Q: The target is a bacterial DUF904 domain-containing protein, and the binder is an 81-residue minibinder.

Target sequence: MEKSLGTIISRLAQTNIALWHEEDKARLEDDHIVARAKRRIDTLNQQRNDLIEQVDELIIHLSAGDAAQGTTSSES

Starting design: SREALVARVAAVAGPGMGEIVGDLIDIYYDAYAEAARAEAEEDPKGDVDYSPEEVEAFIQADIKELVDHIVSYLEAYKRAQ

This is the structural model for those sequences.
Amino acid sequence: MEKSLGTIISRLAQTNIALWHEEDKARLEDDHIVARAKRRIDTLNQQRNDLIEQVDELIIHLSAGDAAQGTTSSES
Amino acid sequence: SREALVARVAAVAGPGMGEIVGDLIDIYYDAYAEAARAEAEEDPKGDVDYSPEEVEAFIQADIKELVDHIVSYLEAYKRAQ
């Protein structure tokens, strides 16, 4: 399980930029380029969904842990 | 704005979570800007180019969407408790 939320967020940003570019390639006239872009889009969407799930899990874990502790572990 | 987004999180889950999400927003923005810059350099010819303004708008919208998702998720989680 990934423990660095910063790493997950950085990967999510990179994934979204890559999706943006591949979706533009999928609008081209070359069928081979389009088919390849659509396969990459499928992979990138799976990555994005997985990263979002990791964000959700970590946020809930931090929220539940912080609420149970009551406050101060993240503040010094 | 960043301050508005942080305040929304803090209202739902407390100031500690608000600060955590604020730090995530900063990291996300920096990673996004870096990735956008690197993609432009690696594919400078690119079949479609985005203006700096379009890139910035995309980043801001995606950041807001992420925070909206987090707030909604936290709200649902607290309701289920």

How does the starting design sit on the target?

A: All the structures here are computer models, and every binding outcome is predicted from them rather than measured. The binder lays its second and third helices, and the loop between them, against a largely helical surface. On helix 2, binder L24, Y28 and Y32 follow target L5, I9, L12, A13, N16 and I17. Binder Y50 in the loop joins V55 and F58 of helix 3 around target W20. Farther along helix 3, binder H69, I70, Y73, L74 and Y77 cover the target stretch from I52 to I60.

Q: Binder V21, on helix 2, only grazes target I59. How would you rate V21Y?

A: Harmful to predicted binding, most likely. The mutant cannot be placed on the target with confidence, so its contacts are unknown. A tyrosine ring may need more room than the valine site offers. The starting sequence remains the working design.

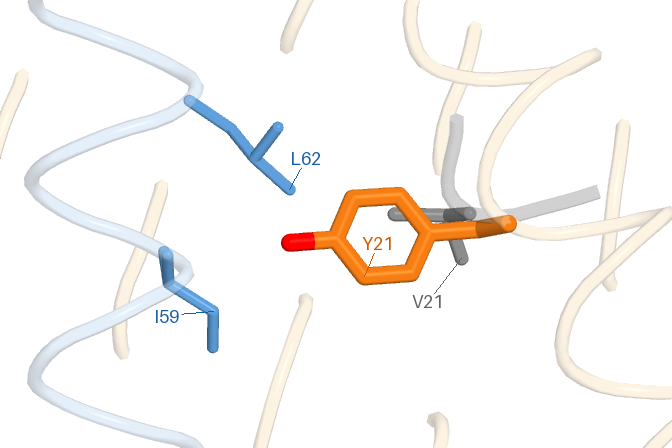
Binder V21Y with target I59 and L62, showing the old side chain in gray, the new one in orange and target residues in blue. Each close-up shows one of several predicted models, with close polar atoms joined by dashes; the description keeps to bonds found in a majority of the models.

Q: Binder I70, on helix 3, rests against target V55 and I59. Does I70M give a stronger binder, a weaker one or no change?

A: No change is predicted, so I70 stays. Methionine makes only glancing contact with target I9, V55 and I59. It is hydrophobic, flexible and close to isoleucine in volume, which may make it an adequate stand-in.

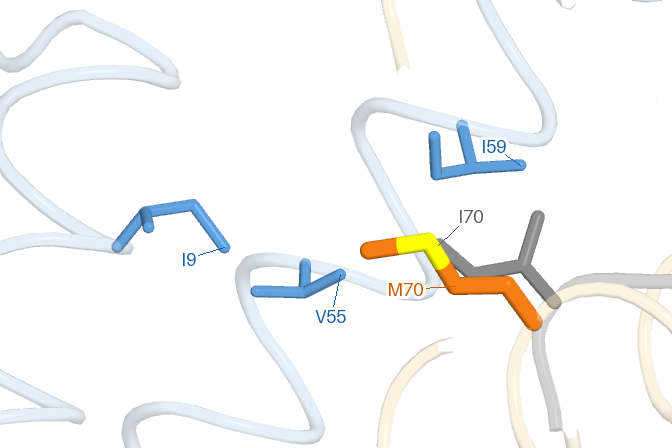
Binder I70M with target I9, V55 and I59.

Q: Binder E39, on helix 2, lies against target I17 and H21. Should I prioritize E39H?

A: There is no particular reason to; predicted binding is about the same. Histidine meets the same target residues, which suggests that the negative charge is not essential here. The working design keeps E39.

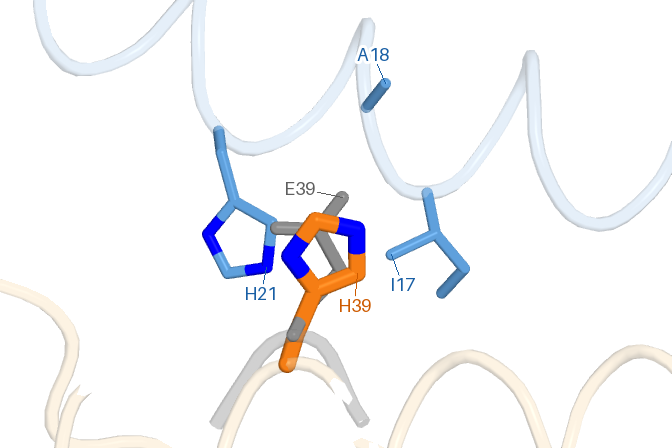
Binder E39H with target I17, A18 and H21.

Q: Binder Y73, on helix 3, contacts target D56 and I60. Would you keep the Y73T mutant or drop it?

A: Keep it; predicted binding improves. Threonine retains both neighbors and adds a hydrogen bond to target D56. Its hydroxyl sits much nearer the backbone than tyrosine's, probably at a better distance to meet that carboxylate. Y73T enters the working design.

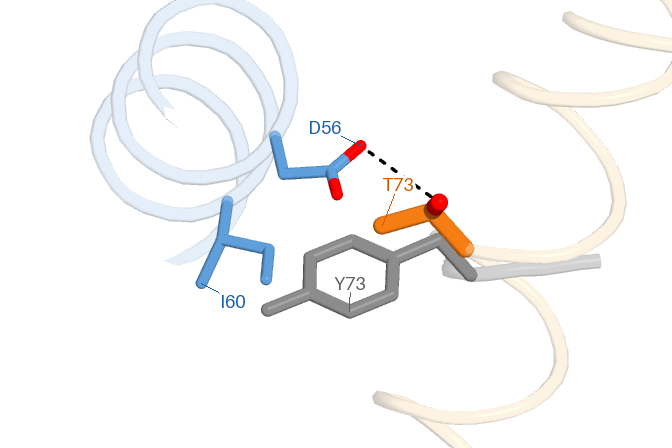
Binder Y73T with target D56 and I60.

Q: Binder G16, on helix 2, has no consistent contact with the target. How does G16E rate?

A: Most likely neutral, by the prediction. The glutamate comes near target D66, another negative charge. Any repulsion seems too weak to matter, perhaps because water screens it. G16 stays.

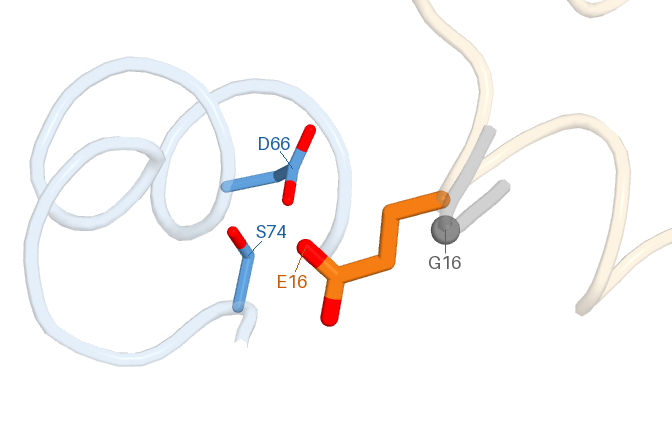
Binder G16E with target D66 and S74.

Q: In the working design, L24 on helix 2 nestles against target L5 and I9. Where does L24K fall: stronger, weaker or unchanged?

A: It is a weaker binder in the model. Lysine contacts target G6 instead, and binder Y28 loses its contact with target L12. A charged side chain probably suits this greasy patch poorly and unsettles the neighboring packing. L24 is retained.

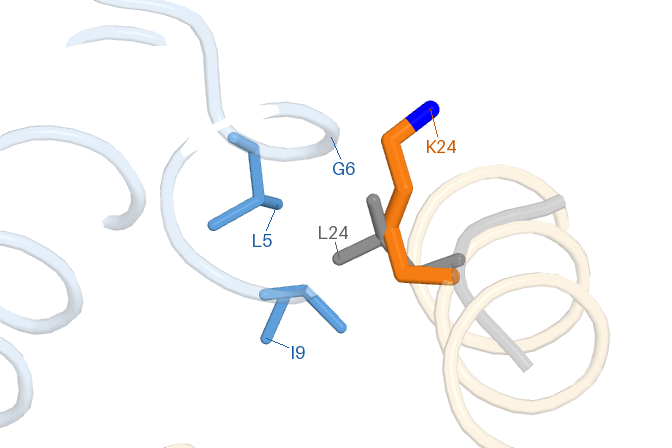
Binder L24K with target L5, G6 and I9.

Q: Binder Y77, late in helix 3, leans on target I60 and A64. Does Y77W deserve priority?

A: Not especially; expected binding is essentially unchanged. Tryptophan keeps those neighbors and also reaches target S63, but covering a small polar residue apparently adds little. Y77 stays.

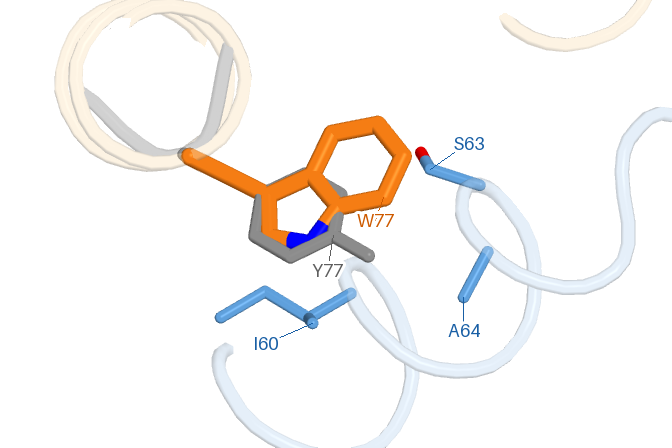
Binder Y77W with target I60, S63 and A64.

Q: Binder D62, on helix 3, forms a hydrogen bond with target N16. Keep D62Q or drop it?

A: Keep it; modelled binding improves. Yet glutamine only brushes target N16 in this mutant, so the contacts do not explain the gain. One possibility is that a neutral amide costs less to pull out of water than a carboxylate. The working design now carries Y73T+D62Q.

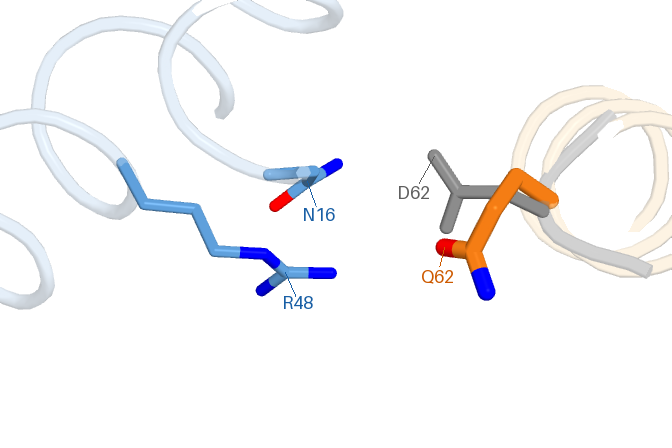
Binder D62Q with target N16 and R48.

Q: Binder E39 now rests on target I17. What is your rating of E39S?

A: Neutral for predicted binding, most likely. Serine gives up target I17 and forms a hydrogen bond with target H21, which binder Y50 now contacts too. The loss and gains may offset each other, or this position may simply matter little. E39 stays.

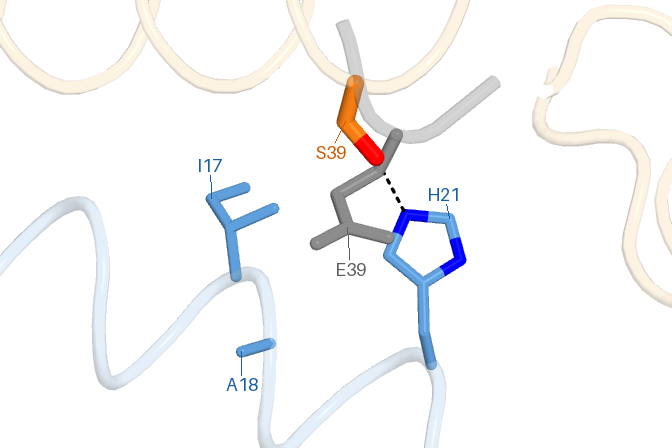
Binder E39S with target I17, A18 and H21.

Q: Binder V48, in the loop, touches target H21. Is V48N stronger, weaker or no different?

A: No different, as computed. Asparagine makes no lasting contact with the target, which suggests that the valine's contact contributes little in this design. The substitution is not carried forward.

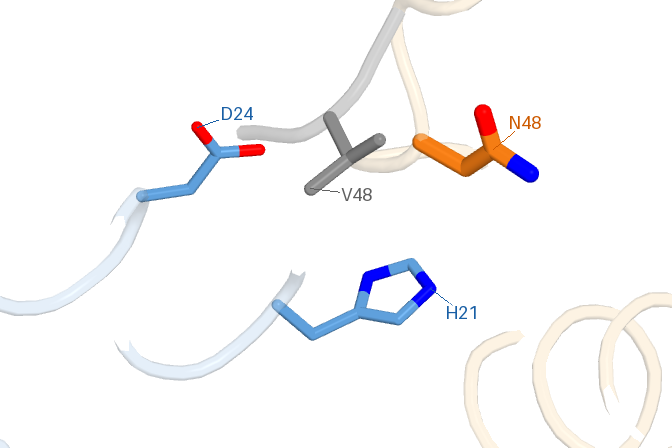
Binder V48N with target H21 and D24.

Q: Back to binder I70, against target V55 and I59. Should I put I70W high among the binders to make?

A: No, deprioritize it; predicted binding falls. Tryptophan contacts target I9 as well as V55 and I59, but binder L24 and L66 both lose target I9, and binder T73 loses its hydrogen bond to target D56. Since methionine is tolerated, the likely trouble is a large, rigid ring displacing its neighbors. I70 stays.

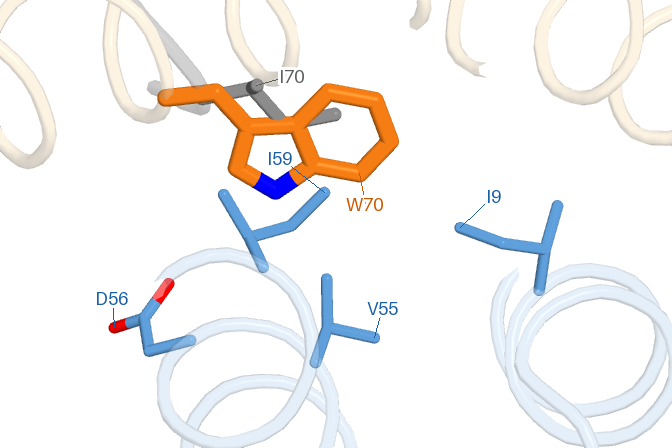
Binder I70W with target I9, V55, D56 and I59.

Q: Binder D47, in the loop, just skims target D24. Would you keep D47L?

A: Yes; binding is predicted to improve. Leucine makes light contact with target K25 and L28. Those contacts are slight, so the benefit may come partly from removing a negative charge near target D24 and partly from offering target L28 a nonpolar neighbor. The working design becomes Y73T+D62Q+D47L.

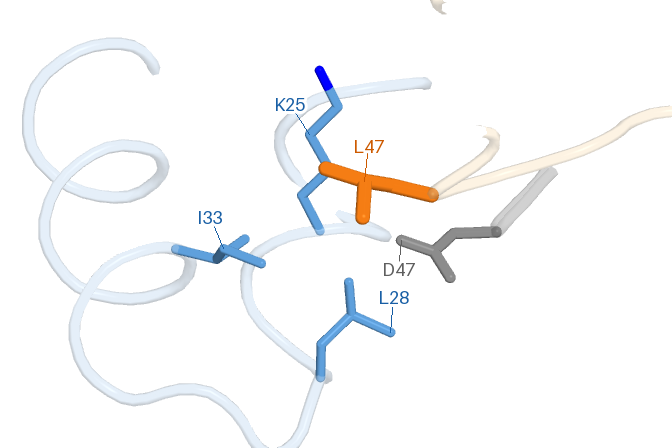
Binder D47L with target K25, L28 and I33.

Q: In this design, binder E39 contacts target I17 and H21. How would you rate E39I?

A: Most likely neutral in the model, so E39 stays. Isoleucine keeps the same partners while the loop's contacts shift. Binder D43 gains target H21, binder V48 loses target H21 and D24, and binder Y50 moves its hydrogen bond from the backbone of target W20 to the side chain. With histidine and serine also tolerated, position 39 seems to have little chemical preference.

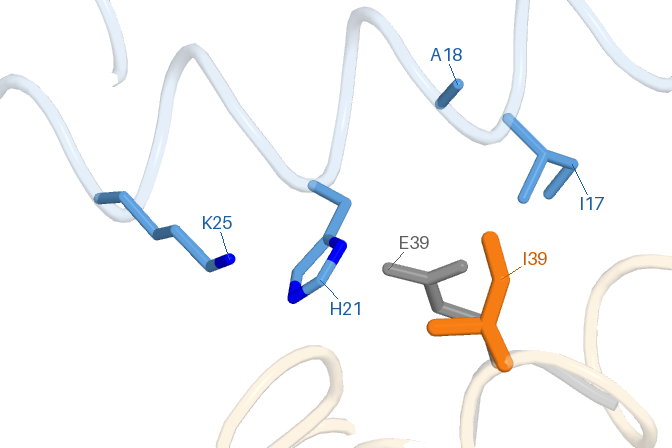
Binder E39I with target I17, A18, H21 and K25.

Q: Binder P52, at the start of helix 3, has no stable contact with the target. Which bin does P52E go in: stronger, weaker or no change?

A: No change in expected binding. Glutamate does not engage the target either, so the position probably lies outside the interface. P52 is retained.

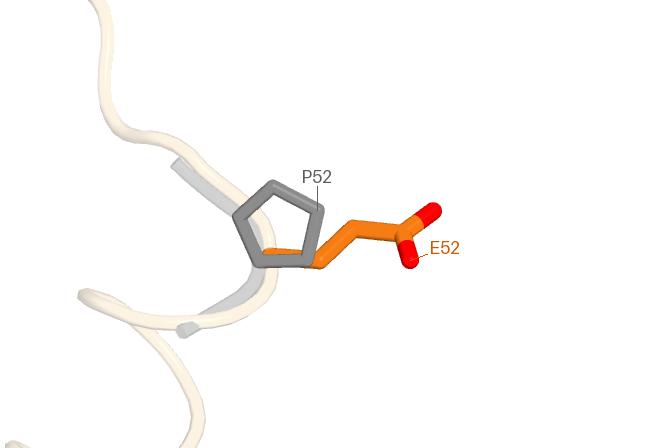
Binder P52E, with no target residue near enough to be drawn.

Q: Binder Y50, in the loop, lies against target W20, H21 and D24, with hydrogen bonds to D24 and the W20 backbone. Should Y50H be a priority?

A: There is no particular reason; computed binding holds about level. Histidine keeps the packing against target W20 and the hydrogen bond to target D24 but loses the rest. A polar ring that does those jobs may be enough. Y50 stays.

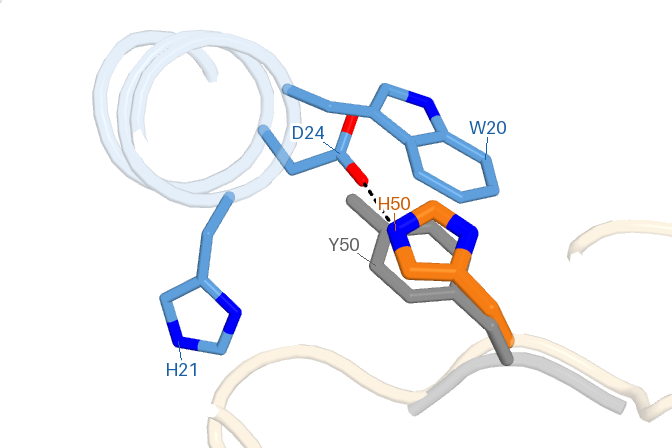
Binder Y50H with target W20, H21 and D24.

Q: Binder F58, on helix 3, sits against target N16, I17 and W20. Do you keep or drop F58I?

A: Drop it; predicted binding suffers. Isoleucine reaches only target W20. Binder Y32 loses its hydrogen bond to target N16, and binder V48 loses target H21. Binder Y50 again shifts its hydrogen bond off the target W20 backbone, and new contacts from binder Y32 to target W20 and binder E39 to target H21 evidently do not compensate. A short, branched side chain probably cannot fill the ring's space.

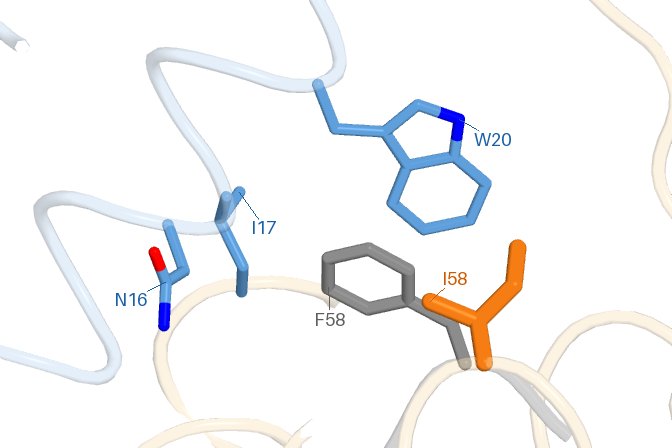
Binder F58I with target N16, I17 and W20.

Q: How does F58M rate, replacing that same ring against target N16, I17 and W20?

A: Harmful, most likely, according to the prediction. Methionine also holds only target W20, with the same losses at binder Y32 and V48 and the same shift at binder Y50. Neither a branched nor a flexible hydrophobic chain replaces phenylalanine, which suggests that its broad, flat shape matters. F58 stays.

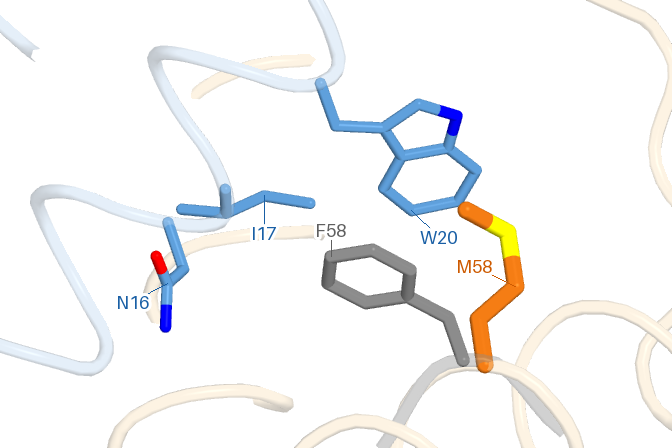
Binder F58M with target N16, I17 and W20.

Q: Binder L24 still contacts target L5 and I9. Is L24V a stronger binder, a weaker one or the same?

A: About the same, as modelled, so L24 stays. Valine keeps both contacts despite being shorter. Set beside L24K, this suggests that nonpolar character matters more here than exact length.

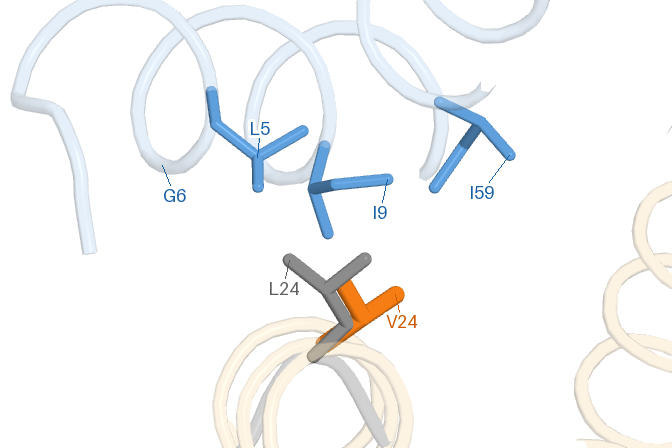
Binder L24V with target L5, G6, I9 and I59.

Q: Binder Y32, on helix 2, covers target A13, N16 and I17 and forms a hydrogen bond with N16. Should I prioritize Y32M?

A: Yes; predicted binding rises. Methionine keeps target A13 and I17 and releases N16, against which binder Q62 now settles. A flexible nonpolar chain may fit the alanine and isoleucine well while leaving the glutamine more room. The tyrosine's hydrogen bond appears dispensable, so its loss alone is unlikely to explain the F58 mutants. Y32M joins the working design.

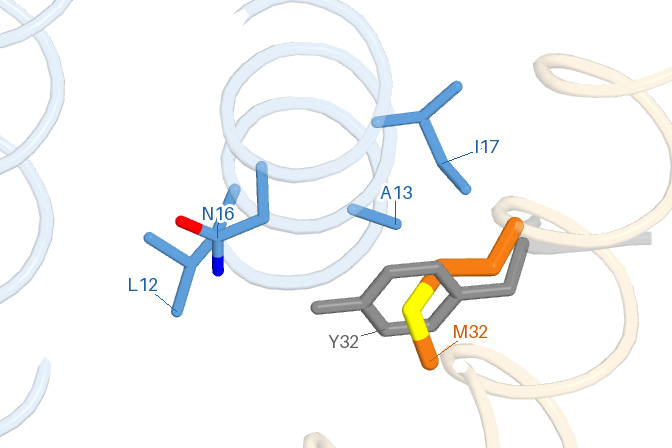
Binder Y32M with target L12, A13, N16 and I17.

Q: Which design comes out best overall?

A: The one carrying Y32M+D47L+D62Q+Y73T. It is predicted to bind far better than the starting design, and its interface is modelled with confidence. In that complex, binder Q62 forms a hydrogen bond with target N16, and binder L47 rests against target I33.

Final design: SREALVARVAAVAGPGMGEIVGDLIDIYYDAMAEAARAEAEEDPKGLVDYSPEEVEAFIQAQIKELVDHIVSTLEAYKRAQ

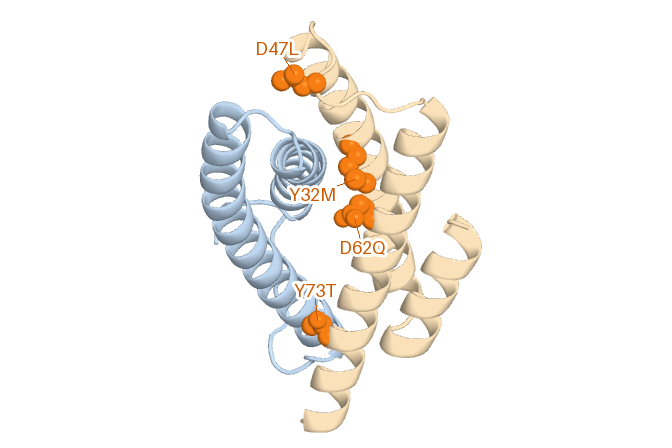
The whole final complex, with the target in pale blue, the binder in pale orange and the side chains from Y32M+D47L+D62Q+Y73T as orange spheres.

Q: What does this target want from a binder, then?

A: The predictions favor well-fitted nonpolar side chains along its helices. Binder position 58 does best with phenylalanine spanning target N16, I17 and W20. Position 24 takes leucine or valine against target L5 and I9, position 32 favors methionine over tyrosine against target A13 and I17, and position 70 takes isoleucine or methionine beside target I59.

For the target's polar residues, they favor uncharged partners: threonine at binder 73 for target D56, glutamine at binder 62 for target N16, and tyrosine or histidine at binder 50 for target D24. At binder 47, leucine is preferred to an aspartate near target D24. The substitutions tried at binder 16, 39, 48, 52 and 77 make little predicted difference.

They argue against lysine at binder 24, tyrosine at 21, tryptophan at 70, and trading the ring at 58 for isoleucine or methionine.